Q: What is the target, and where does the binder sit?

A: It is a bacterial ATP-binding protein, possibly just one domain. The binder, a nanobody, sits along a strand, a neighbouring helix and nearby loops. Every structure and binding outcome here is computed, not measured.

Q: The target sequence is: MDIRIGVTQAPRELDLTVDDDLRDELHDRIDEAVSAGDGVLWLTDTSGREVAVPVAKIAYLEMGRDTGGRSIGFSS

The starting nanobody is: EVQLVESGGGVVQPGGSLRLSCAASGFTFSTSNMYWYRQAAGIERELIASITYAGKTNYVDSVKGRFTISRDNSENTMYLQMNSLRAEDTGLYYCASLPPVSVVPSPNRNRYWGQGTLVTVSS

This is the structural model for those sequences.
């Protein structure tokens, strides 16, 4: 599952790949973080990279698509 | 209740080998990052090896090539194979667990710890 994180005042998105089994947990953690508006999101991607993003700096987070919605330019 | 129980420690001569186990319960082991730490007397715990939920391993330089971390998700168990043991490897060995996703006020707060197993390397 691919994840994109838009960081405020950053010119590029942060791209990560996490295990699909983390989808529900990530959903829950993001909901908590956005509601509180503070703290640090910690996650580990499948390459073993540990990433910390201050919640106040997150502009958006996109979780990878399951199915459907296929558009030209996304296929590889 | 989260539990991490280390075993396999003991007394061994320099150059010897030991295999440590960490049995886990009370959380989803297969989606957790797992860590081995060690603590010599009078020193802070130091991270020595890690294995992520995806199976990626890392080692500090002092153990690289001598220690091997592994996991068996079907048995909820992590292992540390320690070869070519040295006197400086003596200490209390802890397993630890960290969720792969968390939102925290402080990044050090969410580790679960075992009680430790003692490894003594002496002639």
């Amino acid at each position: 599952m691919d994840i994109r994180i838009g960081v405020t005042q950053a010119p590029r998105e942060l791209d990560l790949t996490v295990d699909d089994d983390l989808r529900d947990e990530l959903h829950d953690r993001i909901d908590e973080a956005v509601s509180a508006g503070d703290g640090v999101l910690w996650l580990t991607d499948t390459s073993g990279r540990e990433v910390a993003v201050p919640v106040a700096k997150i502009a958006y987070l996109e979780m990878g698509r399951d199915t459907g919605g296929r558009s030209i330019g996304f296929s590889s | 209740e989260v539990q991490l129980v280390e075993s396999g420690g003991g007394v061994v001569q320099p150059g010897g080998s030991l295999r440590l186990s960490c049995a886990a319960s009370g959380f989803t082991f297969s989606t957790s990052n797992m860590y081995w730490y060690r603590q010599a007397a009078g020193i802070e715990r130091e991270l020595i090896a890690s294995i992520t939920y995806a199976g990626k391993t890392n080692y500090v330089d002092s153990v690289k090539g001598r220690f091997t971390i592994s996991r068996d998700n079907s048995e909820n168990t992590m292992y540390l194979q320690m070869n070519s043991l040295r006197a400086e490897d003596t200490g209390l060995y802890y397993c630890a667990s960290l969720p792969p996703v968390s939102v925290v006020p402080s990044p050090n707060r969410n580790r679960y710890w075992g009680q430790g197993t003692l490894v003594t390397v002496s002639s």

How do they meet?

A: Numbering runs sequentially along each chain, not by an antibody scheme. In the binder's CDR3 loop, Pro100, Ser102 and Val104 form backbone-to-backbone hydrogen bonds with target Thr44, Trp42 and Val40. Between them, binder Val101 and Val103 pack against both helix and strand. CDR1 and CDR2 gather around target Leu22, Thr44 and the loop that follows Thr44.

Q: In trial 1, how would you describe the impact of p.Asn33Lys + p.Ser102Gly on binding?

A: Negative, most likely. Binder Asn33 hydrogen-bonds to target Thr44, and binder Ser102 pairs with the backbone of target Trp42. Lysine may fit poorly and glycine may loosen the pairing, but the variant has no reliable modelled position to confirm either.

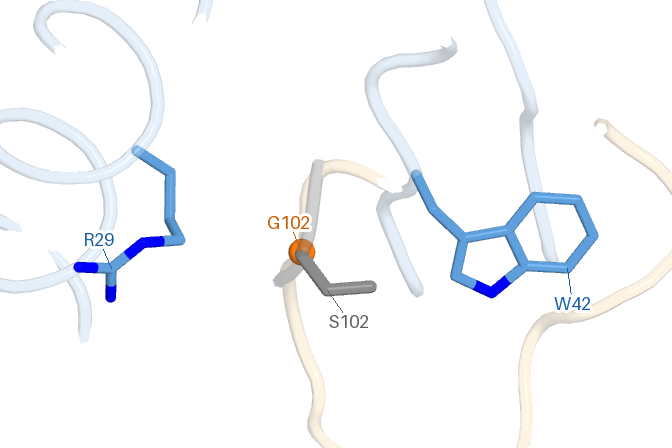
The site of p.Ser102Gly with target Arg29 and Trp42; close-ups show the old side chain gray, the new one orange and target residues blue. In every panel, a dashed line is a polar contact in that particular model; the text counts only contacts that most of the models share.

Q: Rate trial 2, p.Tyr35Leu + p.Tyr53Leu + p.Pro100Lys, as positive, negative or null for affinity.

A: Negative, by prediction. Leucines cannot reproduce the tyrosines' hydrogen bonds to target Glu50 and the Thr44 backbone, and lysine brings a charge where proline meets target Leu22. The new complex is too uncertain to separate these possibilities.

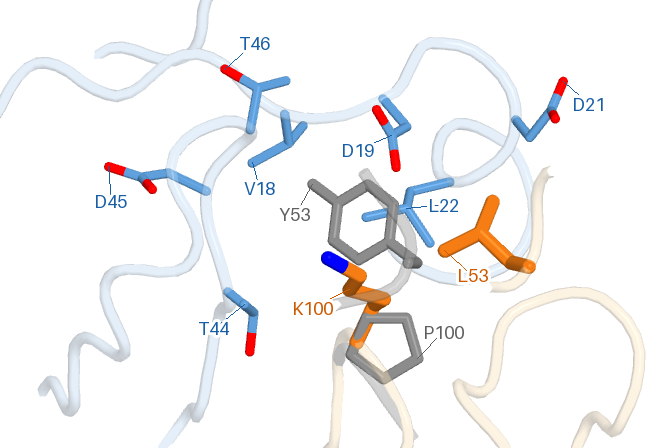
Substitutions p.Pro100Lys + p.Tyr53Leu, with target Asp19, Leu22 and Thr44.

Q: Hypothetically, would trial 3, p.Pro100Ala + p.Ser102Gln + p.Val104Ser, make binding worse or better?

A: Far better, as modelled, and it becomes the baseline, the design that further substitutions build on and are compared with. All three backbone bonds persist. Binder Ala100 still touches target Leu22, which binder Val101 now reaches too. Replacing rigid proline may let CDR3 settle against the strand, though no single substitution can take the credit.

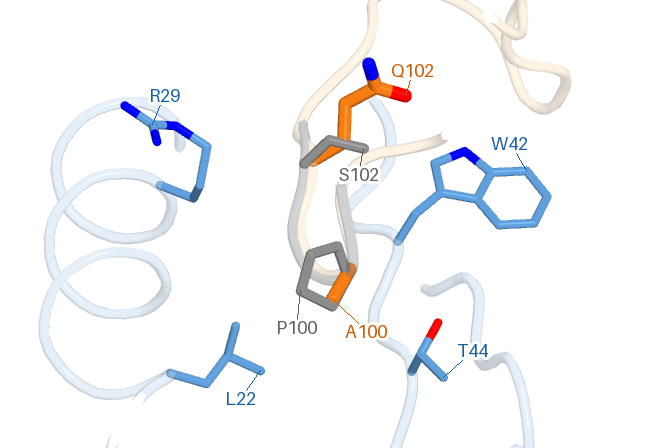
Substitutions p.Pro100Ala + p.Ser102Gln, with target Leu22, Arg29, Trp42 and Thr44.

Q: If we make p.Val101Ile + p.Ser104Thr + p.Arg109Pro in trial 4, do we lose affinity?

A: Yes, predicted affinity falls. Binder positions 101 and 104 keep their contacts. Proline still lies against target Trp42 but lacks arginine's salt bridge to target Glu50. That loss or a stiffer loop may outweigh new hydrogen bonds from binder Thr31 and Lys56 to target Glu25 and Ser47.

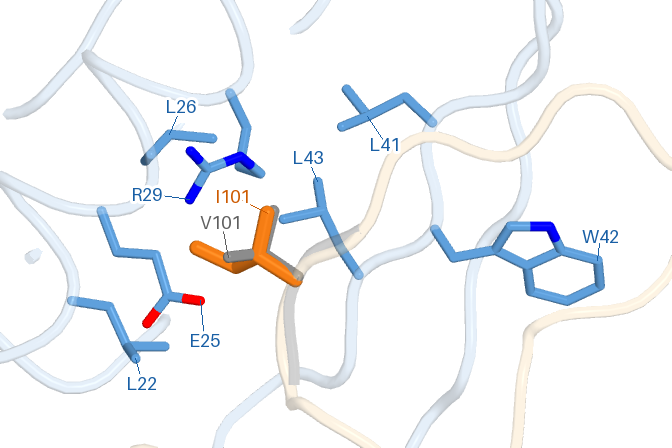
Substitution p.Val101Ile, with target Leu22, Leu26, Arg29 and Leu43.

Q: What impact does trial 5, p.Ala54Gly + p.Gln102Thr + p.Ser104Val, have on binding?

A: A negative one, most likely. The backbone bonds hold and threonine adds contact with target Trp42, but glycine gives up alanine's packing against target Thr46. The missing methyl group is one plausible cause.

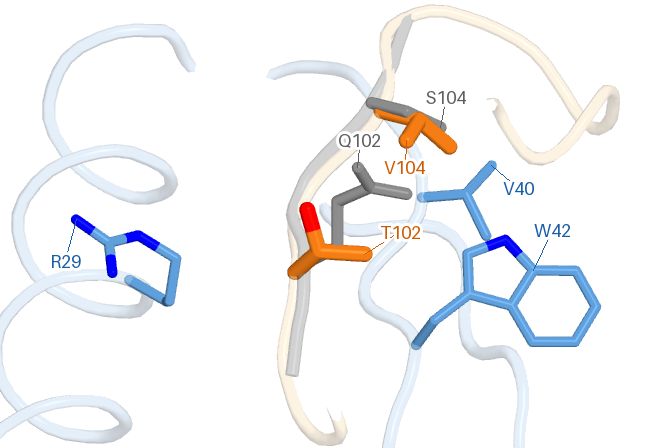
Substitutions p.Gln102Thr + p.Ser104Val, with target Arg29, Val40 and Trp42.

Q: Is trial 6, p.Asn108Met + p.Arg109Glu, positive, negative or null for affinity?

A: Negative, as computed. Binder position 108 has no stable contact either way. Glutamate loses arginine's packing against target Trp42 and its bridge to target Glu50, and an acid probably suits that acidic neighbour poorly. Binder Val101 also loses touch with target Glu25.

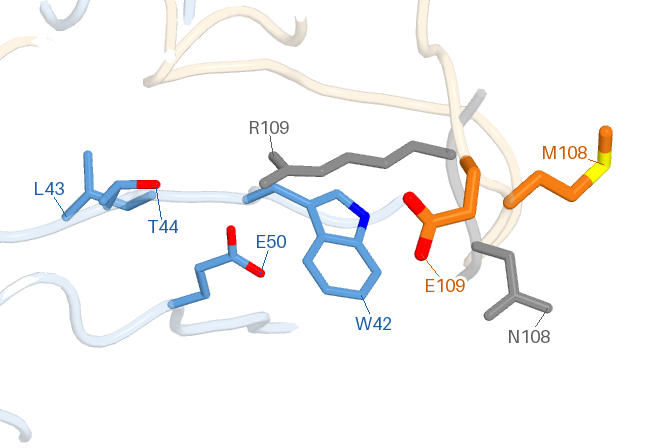
Substitutions p.Arg109Glu + p.Asn108Met, with target Trp42 and Glu50.

Q: Would trial 7, p.Asn33Tyr + p.Thr52His + p.Val101Ile, bind worse or better?

A: Far worse, by prediction, with no dependable placement on the target. In the baseline, binder Asn33 and Thr52 both fit against target Thr44, the asparagine also hydrogen-bonding to it. Two rings may overcrowd that spot, though the isoleucine's share is unknown.

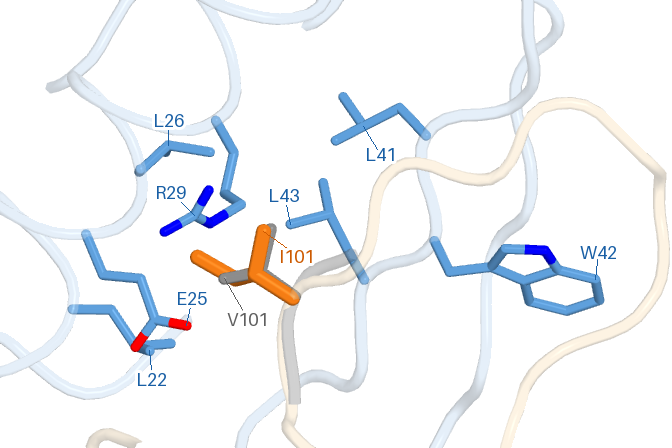
Substitution p.Val101Ile, with target Leu22, Glu25, Leu26, Arg29 and Leu43.

Q: Do we lose affinity with p.Ala54Asp + p.Ala100Ile + p.Ser106Val in trial 8?

A: Yes, predicted affinity falls sharply. Aspartate replaces packing against target Thr46 with a like charge near target Asp19. Isoleucine presses onto target Thr44, while binder Asn33 and Tyr53 lose their hydrogen bonds to it, suggesting crowding. Binder position 106 stays peripheral, and new bonds to target Glu25 and Asp19 apparently cannot compensate.

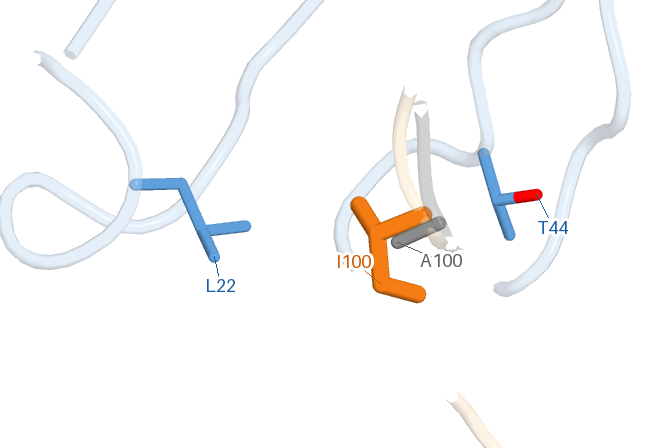
Substitution p.Ala100Ile, with target Leu22 and Thr44.

Q: How does trial 9, p.Tyr35Trp + p.Ala100Val, affect binding?

A: Negatively, as modelled. Tryptophan drops the hydrogen bond to target Glu50. Valine, like isoleucine before it, contacts target Thr44 as binder Asn33 lets go, and binder Tyr53 loses its packing there. A branched side chain at binder position 100 seems to displace its neighbours.

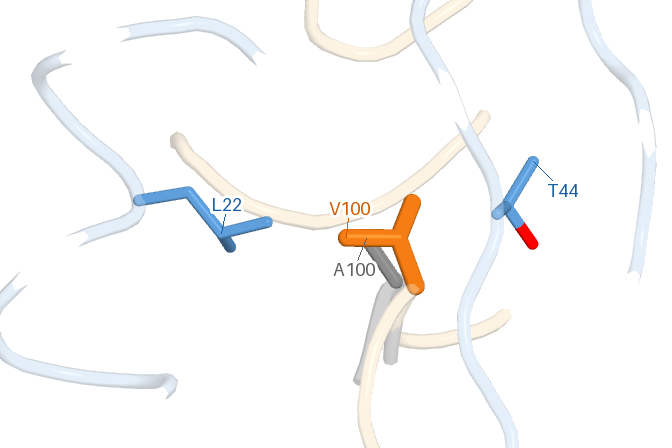
Substitution p.Ala100Val, with target Leu22 and Thr44.

Q: How do you rate trial 10, p.Tyr35Phe + p.Asn108Leu, for affinity?

A: Null, by prediction, so the baseline stays. Phenylalanine lacks the hydroxyl that bonds to target Glu50, which suggests that bond is dispensable. Binder position 108 still finds no partner, and binder Val101 slips away from target Glu25.

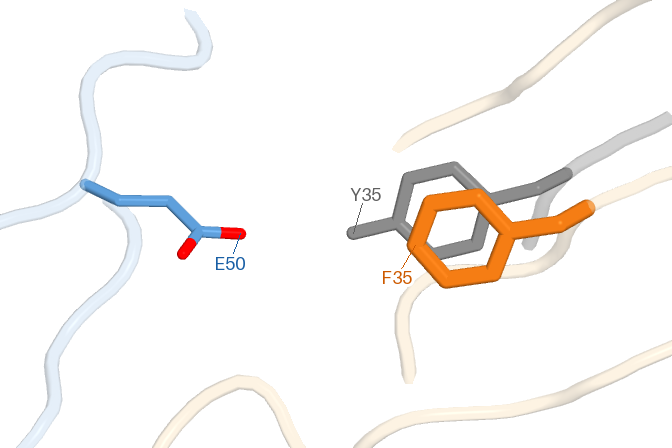
Substitution p.Tyr35Phe, with target Glu50.

Q: Would p.Tyr35Gly + p.Ser104Arg + p.Arg109Gly, trial 11, make binding worse or better?

A: Neither, as computed, and it is not kept. The glycines give up both links to target Glu50 and the packing of binder Arg109 against target Trp42. Binder Arg104 retains its backbone bond and now lies against that same tryptophan, perhaps offsetting the loss.

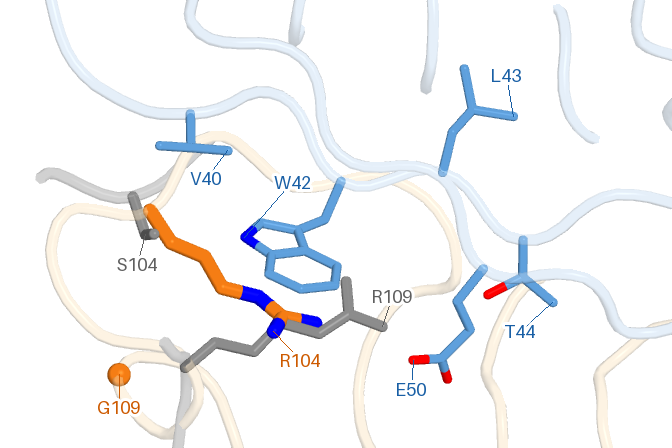
Substitutions p.Ser104Arg + p.Arg109Gly, with target Val40, Trp42 and Glu50.

Q: If we make p.Lys56Leu + p.Val101Thr + p.Gln102Leu in trial 12, does affinity drop?

A: Yes, a large drop is predicted, and the complex cannot be modelled with confidence. In the baseline, binder Lys56 only grazes the target and binder Gln102 bonds through its backbone, whereas binder Val101 nestles among target Leu22, Leu26 and Leu43. Burying threonine's hydroxyl among those leucines could be costly.

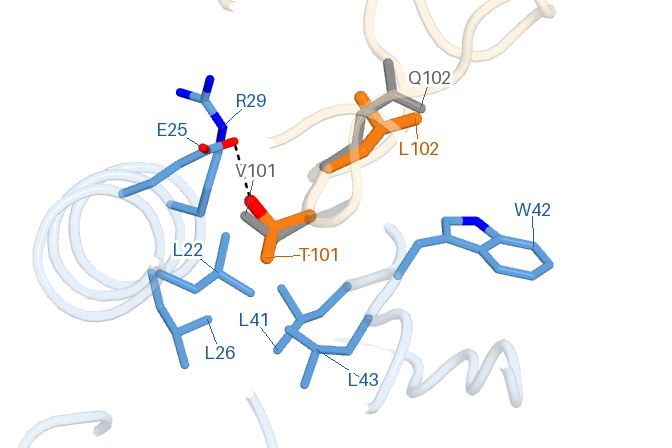
Substitutions p.Val101Thr + p.Gln102Leu, with target Leu22, Leu26, Trp42 and Leu43.

Q: How would you describe the impact of trial 13, p.Thr31Val + p.Pro105Arg?

A: Positive for predicted binding, and this is the new baseline. Valine touches target Leu22, as threonine does. Where proline only brushes target Gly39, arginine packs against target Asp38 and forms a salt bridge, the likelier source of the gain. Binder Lys56 also picks up target Gly48.

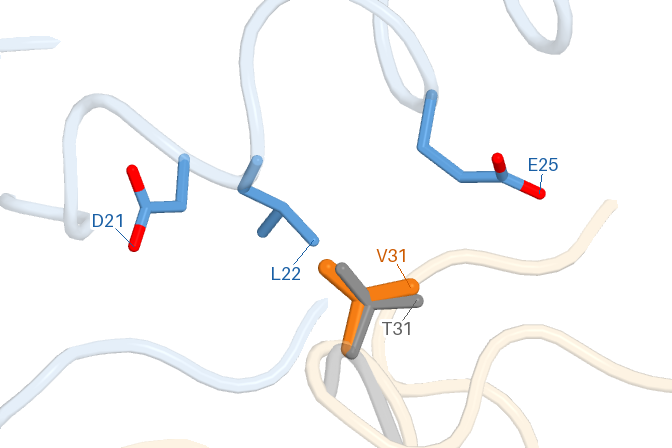
Substitution p.Thr31Val, with target Asp21, Leu22 and Glu25.

Q: Rate trial 14, p.Val31His + p.Lys56Val + p.Val101Ile, as positive, negative or null.

A: Positive, most likely, and all three enter the baseline. Histidine keeps the contact with target Leu22 and adds a hydrogen bond to target Glu25. Valine takes over lysine's packing against target Ser47 and Gly48. Isoleucine stays among the target's leucines but leaves its Glu25. The new bond may explain the gain, though it is not tested alone.

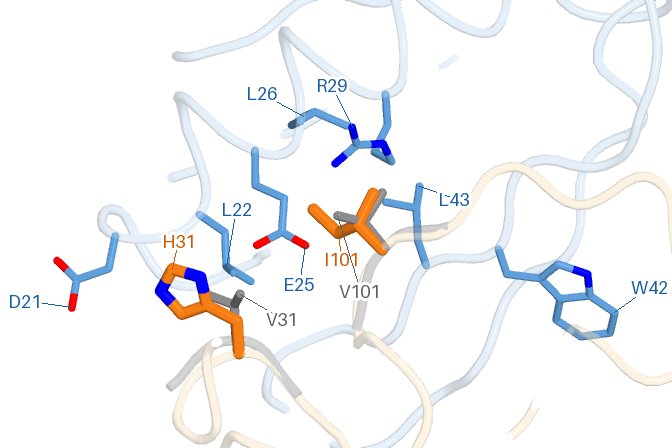
Substitutions p.Val101Ile + p.Val31His, with target Leu22, Glu25, Leu26 and Leu43.

Q: Would trial 15, p.Ser104Met + p.Arg105Ser + p.Arg109Gly, bind worse or better?

A: Worse, by prediction. Methionine reaches target Trp42 as binder position 109 leaves it, echoing trial 11. This time, however, the salt bridges to target Asp38 and Glu50 both disappear, which may be more than the new packing can repay.

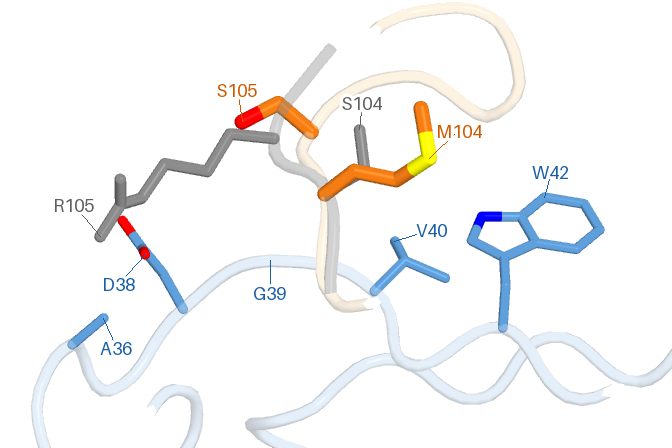
Substitutions p.Ser104Met + p.Arg105Ser, with target Asp38, Val40 and Trp42.

Q: Do we lose affinity with p.Tyr35Leu + p.Val56Ile in trial 16?

A: No, predicted affinity is about the same, and the baseline stands. Binder Tyr35 by now hardly reaches target Glu50, so leucine has little to lose. Isoleucine meets target Ser47 and Gly48 just as valine does.

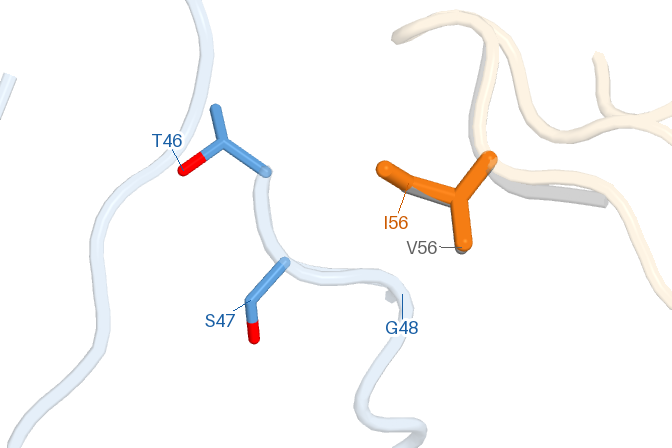
Substitution p.Val56Ile, with target Thr46, Ser47 and Gly48.

Q: What is the impact of trial 17, p.His31Val + p.Ile101Met, on binding?

A: Strongly negative, as modelled. Valine touches target Asp21 and Leu22 but cannot bond to target Glu25. Methionine leaves target Leu22 and reaches target Glu25 and Leu41. Since an earlier baseline tolerates Val31, the long, flexible methionine may bear much of the cost, despite added contacts from binder Tyr53 and Ala100.

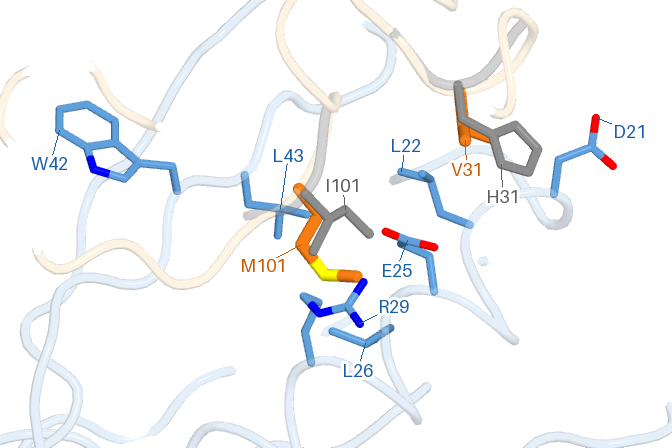
Substitutions p.Ile101Met + p.His31Val, with target Asp21, Leu22, Glu25 and Leu43.

Q: How do you rate trial 18, p.His31Met + p.Val103His + p.Arg109Phe, for affinity?

A: Strongly negative, by prediction. Methionine and phenylalanine preserve packing against target Leu22 and Trp42 but forfeit the polar links to target Glu25 and Glu50. Binder His103 trades target Arg29 for Glu32 and bonds to the target's Asp38 backbone, yet it may be too bulky or polar for valine's place.

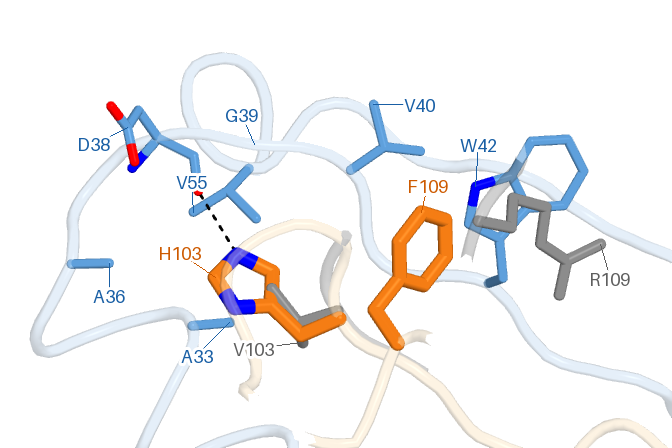
Substitutions p.Val103His + p.Arg109Phe, with target Ala33, Asp38 and Trp42.

Q: Which design is best overall?

A: The one from trial 14, carrying p.Thr31His + p.Lys56Val + p.Pro100Ala + p.Val101Ile + p.Ser102Gln + p.Val104Ser + p.Pro105Arg. It is predicted to bind far better than the start, with moderate confidence in its interface.

Its sequence is: EVQLVESGGGVVQPGGSLRLSCAASGFTFSHSNMYWYRQAAGIERELIASITYAGVTNYVDSVKGRFTISRDNSENTMYLQMNSLRAEDTGLYYCASLPAIQVSRSPNRNRYWGQGTLVTVSS

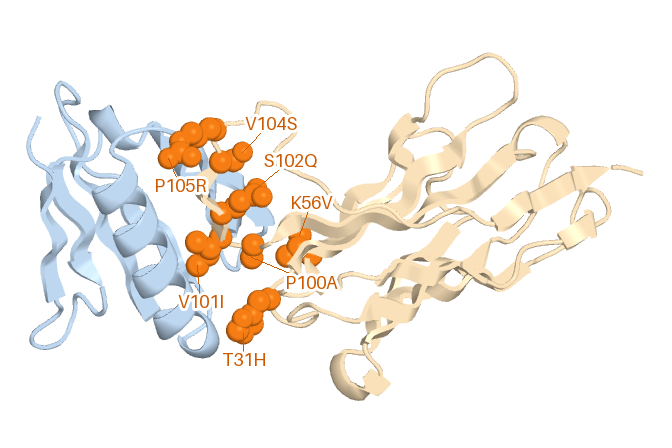
The whole final complex, with the target pale blue, the binder pale orange and side chains that differ from the start as orange spheres.

Q: What does this target want from a binder?

A: The predictions favor a CDR3 whose backbone at positions 100, 102 and 104 pairs with the target strand, with small alanine at 100 and branched hydrophobic side chains at 101 and 103 facing the helix. They favor keeping binder Asn33, Thr52 and Tyr53 around target Thr44. At the rim, they favor binder His31 bonding to target Glu25, and arginines at binder positions 105 and 109 for target Asp38 and Glu50, though other packing against target Trp42 may stand in for the latter arginine. Binder position 35 tolerates several replacements.

Because substitutions come in groups, the cautions are inferences. On the binder, the predictions discourage bulk at 33, 52 and 100, threonine or methionine at 101, histidine at 103, and acids at 54 or 109, near the target's own negative charges.